A tyrosine on a short helix stood out at the binding site of this universal stress protein from Rhodobacterales. A 68-residue minibinder laid its β-sheet against that helix and gathered several side chains around the ring.

Target sequence: MYKHILVPIAPDHNPQTGEAMEIAQSLLADGGKITAITVIEPIPGYVATYIPEGMAEQQREDMVAQLKADLGGVKNADAHLVTGHPGTVIVDYSNEHGIDCIVIASHKPELQDFFLGSTAARVVRHARCAVHVIR

Starting binder sequence: MKVLPPYLEFKKDGDYWILHMLRDDDDKLYVAIKKTNSKGELIFAKLIDPNGEEKDLTEEEYKKLINQ

Here is the predicted structure of the unmutated complex.
């Protein structure tokens, strides 16, 4: 049983989100906590001239609201939205915050069955903690 | 190229923007962006490479790019 579980959640409302949270709760020690994390790519600064002011901020607010809704009031869970490269952010967060288990989906529906998604593959390769991969 | 989630979508004063991010096989980031007016007419569609250099797209080229 783990004391602090990190659950990466894809921003596209992947059906595995509910499954990942259920598995994390089943693996969680009494008094443990779950951190749900969504990582989005930053919009490059040179793109700013083509989008209306406030577009990116509104999207981030919508994503945070959706992430909190996806948590469904899970006890001892919190939600973070972080900008950066998904695999790198997840691994760095796990090392910096004492994460002892990462529960992560292996692929999206449009990927080949034999391959981990690039994010999951990077996490498995580089994480210093346990990784529970949902297939 | 691989289309990344999420895409951004915004409406203001009848105009409509949509933006997709994509990565190539070398993990380099591209941005595809399209704007239409309130009549549904294309104002612009562009592909912007990792160096910020832009290429104009037709609406059909944009559609083909994001639906791969």
């Amino acid at each position: 049983m783990y004391k602090h579980i990190l659950v990466p959640i894809a921003p596209d409302h992947n059906p595995q989100t509910g499954e990942a949270m259920e598995i994390a709760q089943s693996l969680l020690a009494d008094g443990g906590k779950i951190t749900a994390i969504t990582v989005i790519e930053p919009i490059p600064g040179y793109v700013a001239t083509y989008i209306p002011e406030g577009m990116a901020e509104q999207q981030r607010e919508d994503m945070v609201a959706q992430l909190k809704a996806d948590l469904g009031g899970v006890k001892n869970a919190d939600a973070h939205l972080v900008t950066g490269h998904p695999g790198t952010v997840i691994v760095d967060y796990s090392n910096e915050h004492g994460i002892d288990c990462i529960v992560i989906a292996s692929h999206k529906p449009e990927l080949q069955d034999f391959f981990l998604g690039s994010t999951a593959a990077r996490v498995v390769r580089h994480a210093r903690c346990a990784v529970h991969v949902i297939r | 190229m691989k289309v990344l989630p999420p895409y951004l979508e915004f409406k203001k004063d009848g105009d409509y923007w949509i933006l997709h991010m994509l990565r190539d096989d070398d993990d380099k980031l591209y941005v595809a962006i399209k704007k239409t007016n309130s009549k549904g007419e294309l104002i612009f569609a562009k592909l912007i490479d990792p160096n910020g250099e832009e290429k104009d797209l037709t609406e059909e080229e944009y559609k083909k790019l994001i639906n791969q």

All structures and outcomes described here were computed, and none was checked by experiment.

The tyrosine was the target's Tyr50, surrounded by the binder's Ile33, Phe44, Lys46, Ile48 and Glu54. Nearby, the target offered a hydrophobic surface formed by Ile43, Val47, Ile51 and Met55, while its Glu41 made a salt bridge with the binder's Arg23. Each design was built from the best one so far, called the baseline, and compared with it.

The first design combined L19I, V31I, K46E and E54D, and was predicted to stick to the target about as before. The binder's Ile19 rested against target Val47, and its Ile31 added target Tyr46 to valine's contacts. Meanwhile, Glu46 and Asp54 largely gave up the hold that their predecessors had on target Tyr50. Gains and losses may have cancelled, and the starting design remained the baseline.

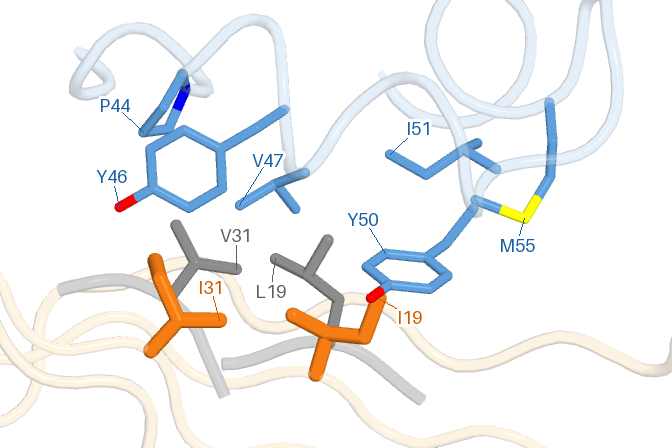
V31I and L19I are shown near target Tyr46, Val47 and Ile51, with old side chains gray, new ones orange and target residues blue. Dashes in these pictures mark polar contacts in a single prediction; only those that persist from model to model count as bonds in the text.

With L19R and D27E swapped in, the binder ended up far weaker in prediction. Its Leu19 had grazed target Val47 and Ile51, and its Asp27 had hydrogen-bonded to target His85. The variant could not be placed reliably. A charge beside hydrophobic side chains was a plausible cause, although the two edits were not separated.

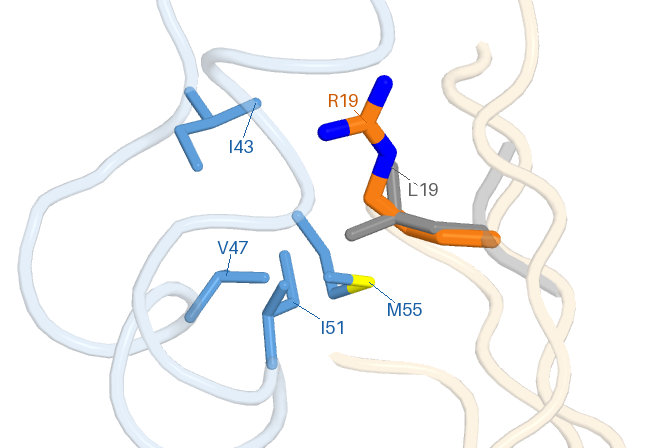
L19R is shown with target Ile43, Val47, Ile51 and Met55.

Against the target, the design with L19E and I48L was predicted to perform worse than the baseline, and its position was uncertain. Glutamate brought the opposite charge to the same nonpolar surroundings, where shedding water would also be costly. Leucine may additionally have disturbed the fit of binder Ile48 against target Tyr46 and Tyr50.

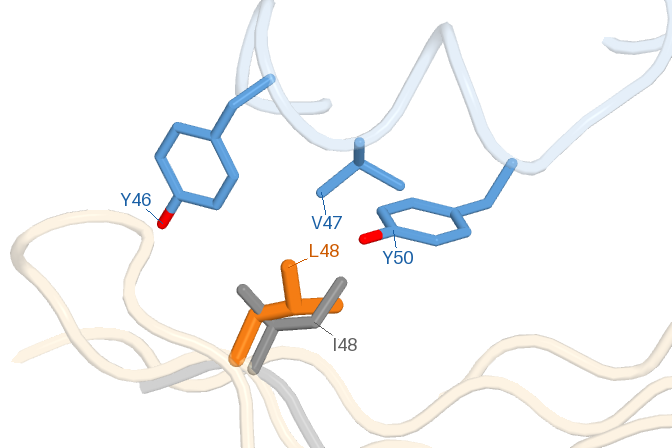
I48L is shown with target Tyr46, Val47 and Tyr50.

The pairing of F10V and L19W was likely a large setback. No dependable complex emerged, so only the old contacts offered clues. Valine may have been too short to replace binder Phe10 against target Met55, while tryptophan, though hydrophobic, may have been too bulky for position 19.

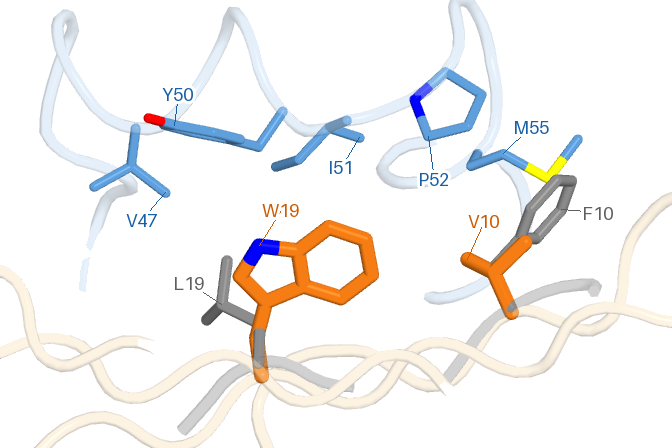
F10V and L19W are shown near target Val47, Ile51 and Met55.

Together, K12F and L19Q made the modelled binder stick far less tightly, again without a settled placement. Binder Lys12, on the first strand, had only brushed target Pro52. Every substitution at position 19 had come with other edits, but the pattern suggested a need for a medium-sized aliphatic residue: isoleucine was tolerated, whereas charged, polar and bulky replacements all accompanied losses.

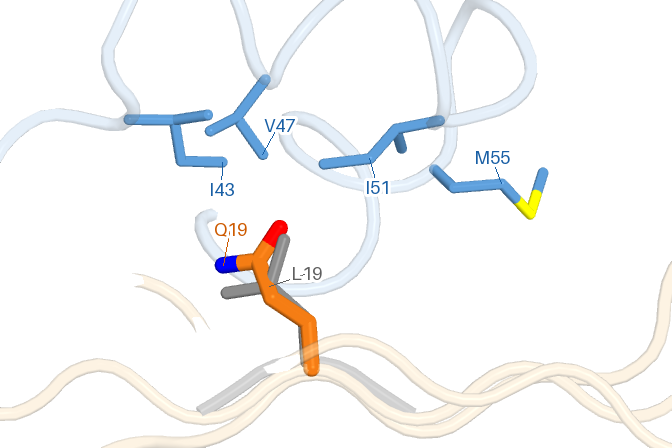
L19Q is shown among target Ile43, Val47, Ile51 and Met55.

After P6A and D49N, predicted binding ended up much like that of the baseline, still the starting design. In the binder's N-terminal loop, alanine touched target Pro11 as proline had. Binder Asn49 kept the hydrogen bond to target Tyr46, understandably, since a bond made through the backbone can survive a change of side chain.

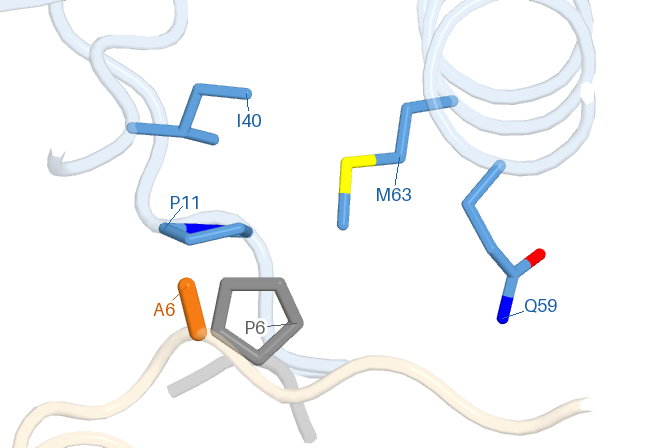
P6A is shown with target Pro11, Ile40, Gln59 and Met63.

The design carrying F10R and M21F was predicted to outperform the baseline. On the binder's first strand, Arg10 still lay against target Met55, but it also hydrogen-bonded to target Gln59 and formed a salt bridge with target Asp62. Arginine can do both jobs because its charged tip sits on a nonpolar stem. On the second strand, Phe21 kept methionine's contact with target Glu41 and extended to target Ile43. Either edit could have supplied the gain, and both were carried forward.

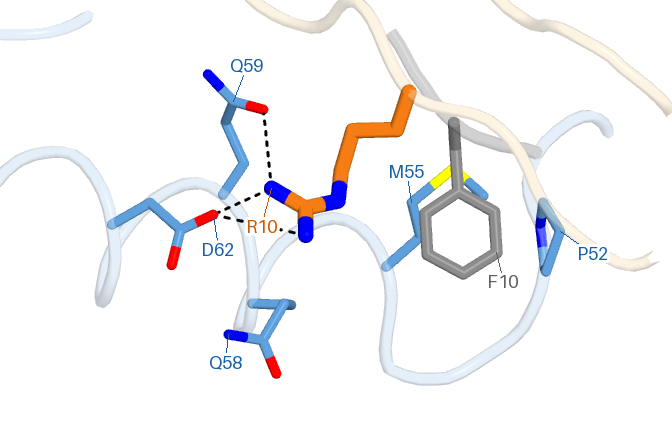
F10R is shown with target Met55, Gln58, Gln59 and Asp62.

The combination of P6Q, L8M and I48F was likely an improvement. Binder Pro6 had by then lost steady contact, whereas Gln6 lay against target Pro11, Ile40 and Glu41 and hydrogen-bonded to the Glu41 backbone. The flexible Met8 reached target Ile43, Met55, Ala56 and Gln59, where leucine had met Ile51 and Met55. On the fourth strand, Phe48 added target Val47 while staying against both helix tyrosines. Fuller coverage of the surface probably helped, and all three edits entered the baseline.

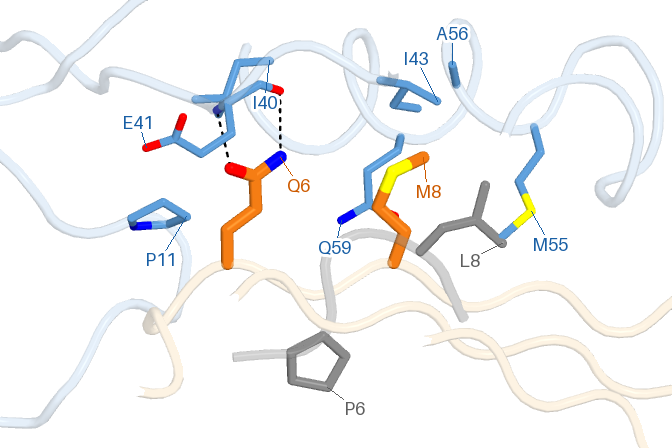
L8M and P6Q are shown near target Pro11, Glu41, Ile43, Met55 and Gln59.

Put simply, R23K and D27G left the predicted grip about unchanged, and they were not kept. Binder Lys23 preserved the salt bridge to target Glu41. Glycine gave up the hydrogen bond to target His85 and the salt bridge to target Arg122, suggesting that these links from binder Asp27 contributed little overall.

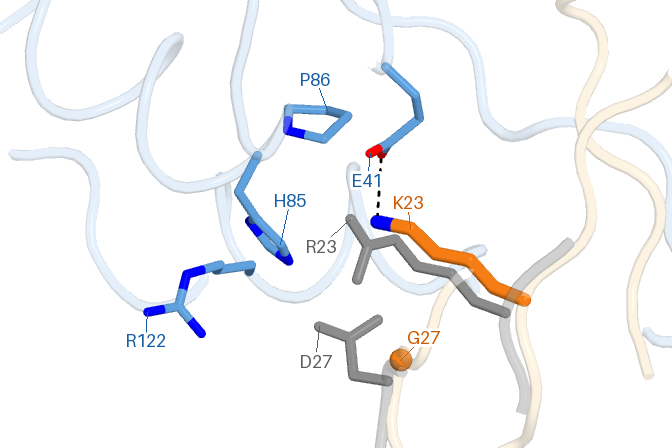
R23K and D27G are shown with target Glu41, His85 and Arg122.

Swapping in K2M, Y7K, L29I and T36S produced a stronger predicted binder. The contacts did not explain why. Met2 lost lysine's hydrogen bond to target Ser118, Lys7 kept a backbone hydrogen bond to target Gln59, Ile29 touched target Glu41 as leucine had, and position 36 made no lasting contact in either form. All four edits passed into the baseline.

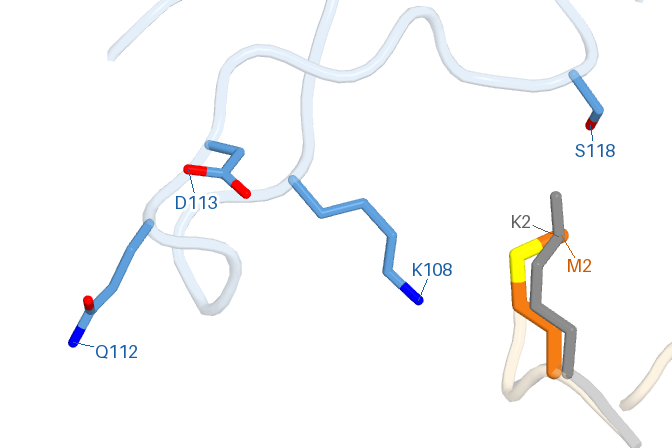
K2M is shown with target Lys108, Gln112, Asp113 and Ser118.

Against the target, the design with M2K, Q6P, F21Y and I29L performed far worse than the baseline in prediction. Three of these edits restored starting residues. Binder Pro6 still touched target Pro11, but lacked glutamine's side-chain amide for bonding to the target's Glu41 backbone. Binder Tyr21 bonded to that backbone instead, while Ile33 slipped off target Tyr50 and Lys7 lost its bond to target Gln59. The edits together may have shifted the sheet's seating.

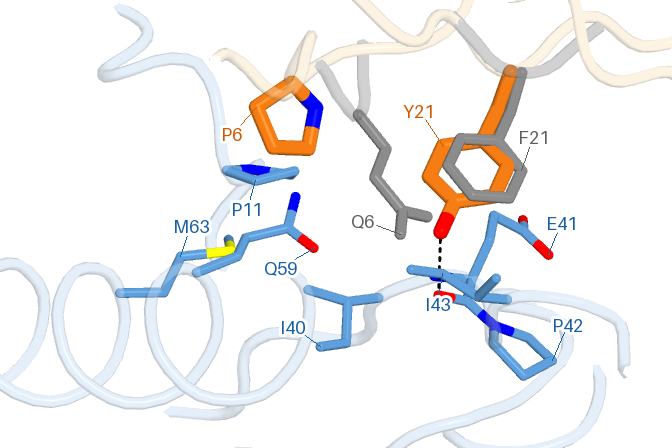
Q6P and F21Y are shown near target Pro11, Ile40, Glu41 and Pro42.

Combining M2K with P50E was likely a setback. Neither residue at binder position 2 held steady contact. Binder Pro50, in the loop after the fourth strand, had made a backbone hydrogen bond to target Tyr46, which Glu50 scarcely reached. Proline's rigidity may have held that loop in place, although an effect of M2K could not be excluded.

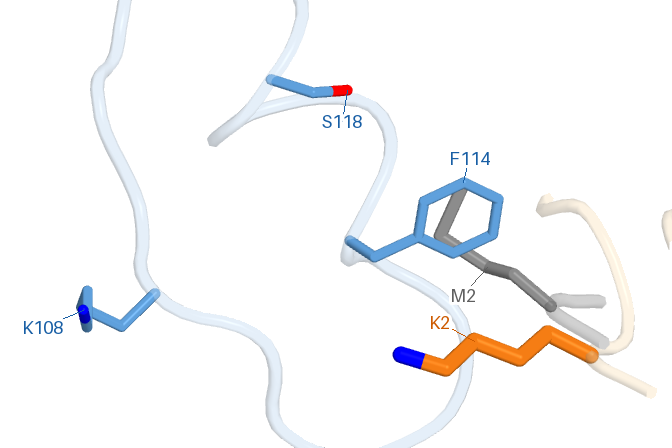
M2K is shown with target Lys108, Phe114 and Ser118.

With I29A and V31I, the binder was expected to stick about as tightly as before. On its third strand, the small Ala29 nearly lost touch with target Glu41, while Ile31 covered target Pro44 and Val47 just as valine had. Close packing from position 29 therefore seemed dispensable, and the baseline stood.

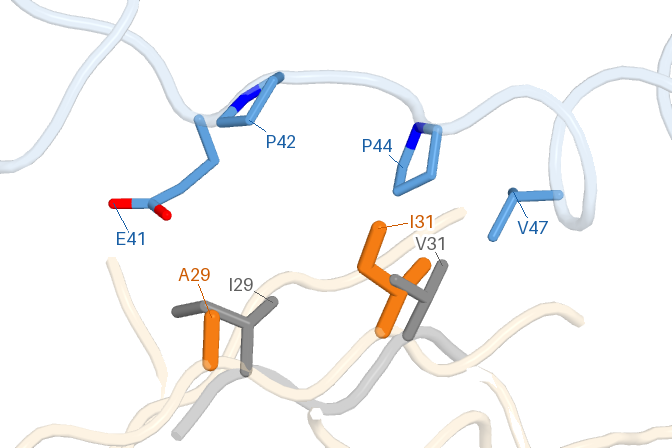
V31I and I29A are shown with target Glu41, Pro44 and Val47.

Once M8L and R10W were swapped in, computed binding ended up level with the baseline, which was retained. Binder Leu8 kept target Ile43 and Gln59 but let go of Met55 and Ala56. Binder Trp10 lay on target Pro52 and Met55, as Arg10 did in this baseline, where the earlier salt bridge was no longer seen. Position 10 thus appeared to serve mainly through packing.

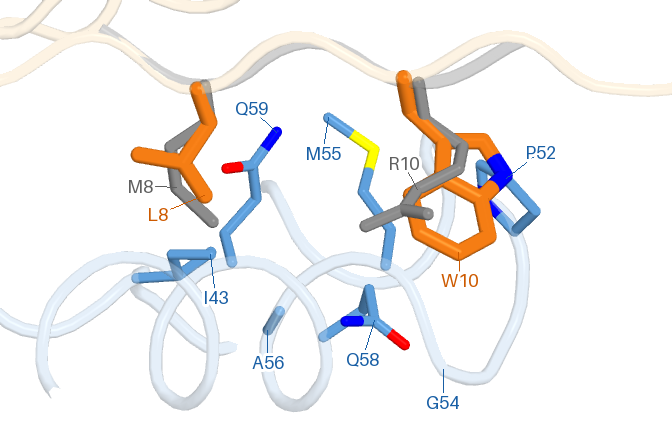
R10W and M8L are shown near target Ile43, Pro52, Met55 and Gln59.

The design bearing Q6K, R10E, I29V and F48E was predicted to fare far worse than the baseline, and no trustworthy arrangement of the two proteins was found. F48E replaced a ring nestled against target Tyr46, Val47 and Tyr50 with a carboxylate, which would be costly to bury. Losing binder Gln6, or placing an acid at position 10 near target Asp62, might also have hurt.

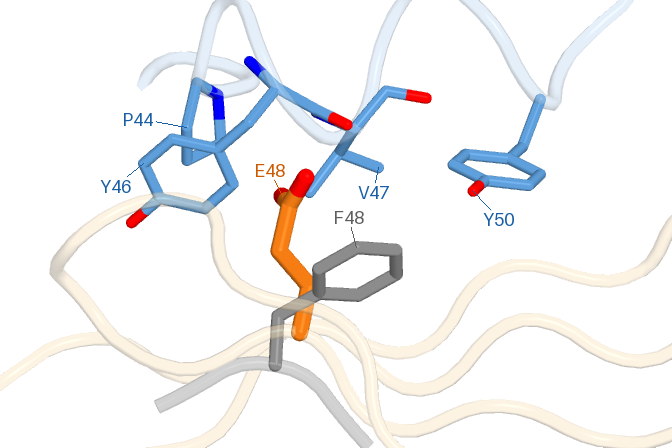
F48E is shown with target Tyr46, Val47 and Tyr50, the variant being laid onto the earlier design's pose.

The pair R10K and D49N was likely a wash, and was not adopted. Binder Lys10 stayed against target Met55, though not Pro52, consistent with a long nonpolar stem being sufficient. Binder Asn49 this time only skimmed target Tyr46, so the backbone hydrogen bond from that position did not seem essential.

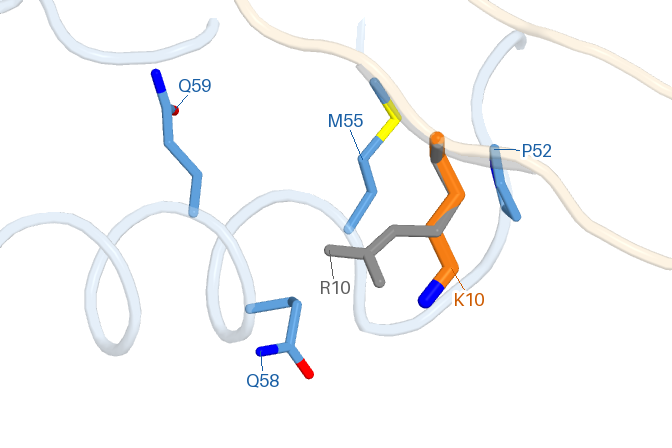
R10K is shown with target Pro52, Met55, Gln58 and Gln59.

Taken together, K7L, R23W and F44I made the binder stick far less tightly in the model. Leu7 retained the backbone bond to target Gln59. Trp23 touched target Glu41 but could not pair with its charge as arginine had, and Ile44 lost phenylalanine's contact with target Tyr50. Either loss, or both, could have accounted for the drop.

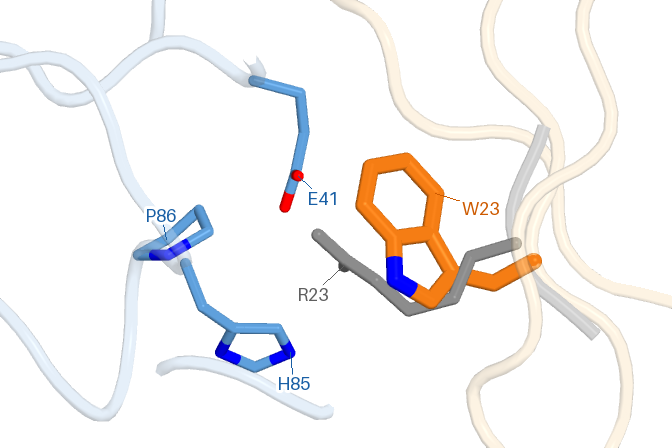
R23W is shown with target Glu41, His85 and Pro86.

The best design overall was therefore the baseline carrying K2M, P6Q, Y7K, L8M, F10R, M21F, L29I, T36S and I48F. It was predicted to bind far better than the starting design, and its interface was modelled with confidence.

Final binder sequence: MMVLPQKMERKKDGDYWILHFLRDDDDKIYVAIKKSNSKGELIFAKLFDPNGEEKDLTEEEYKKLINQ

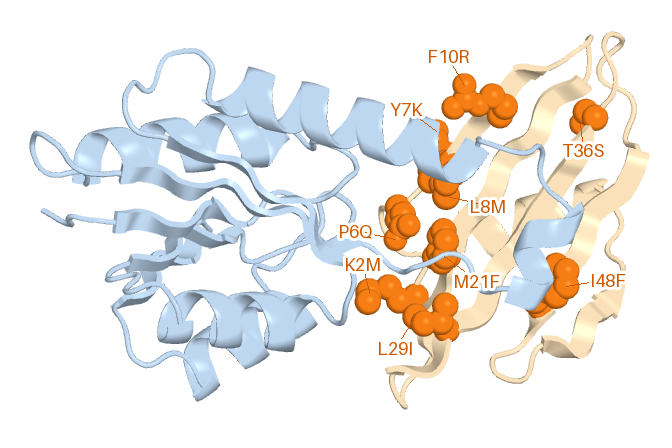
The whole final complex is shown with the target pale blue, the binder pale orange and side chains that differ from the start as orange spheres.

For this target, the predictions favored a binder that wrapped the tyrosine-bearing helix in nonpolar side chains. Binder Ile33, Phe44 and Phe48 surrounded target Tyr50, Trp17 bonded to its backbone, and Pro50 bonded to target Tyr46. The adjoining hydrophobic surface suited leucine or isoleucine at binder position 19, valine or isoleucine at 31, phenylalanine at 21, methionine or leucine at 8, and a long or aromatic side chain at 10. Target Glu41 was best met twice, with glutamine at binder position 6 for its backbone and arginine or lysine at 23 for its charge. Binder positions 27, 29 and 49 were more forgiving.

Because the edits came in groups, the warnings remained inferences. The predictions disfavored designs that put charge, polarity or great bulk at binder position 19, placed an acid at 48 or 50, gave up Gln6, or removed the positive charge at 23 together with the aromatic ring at 44.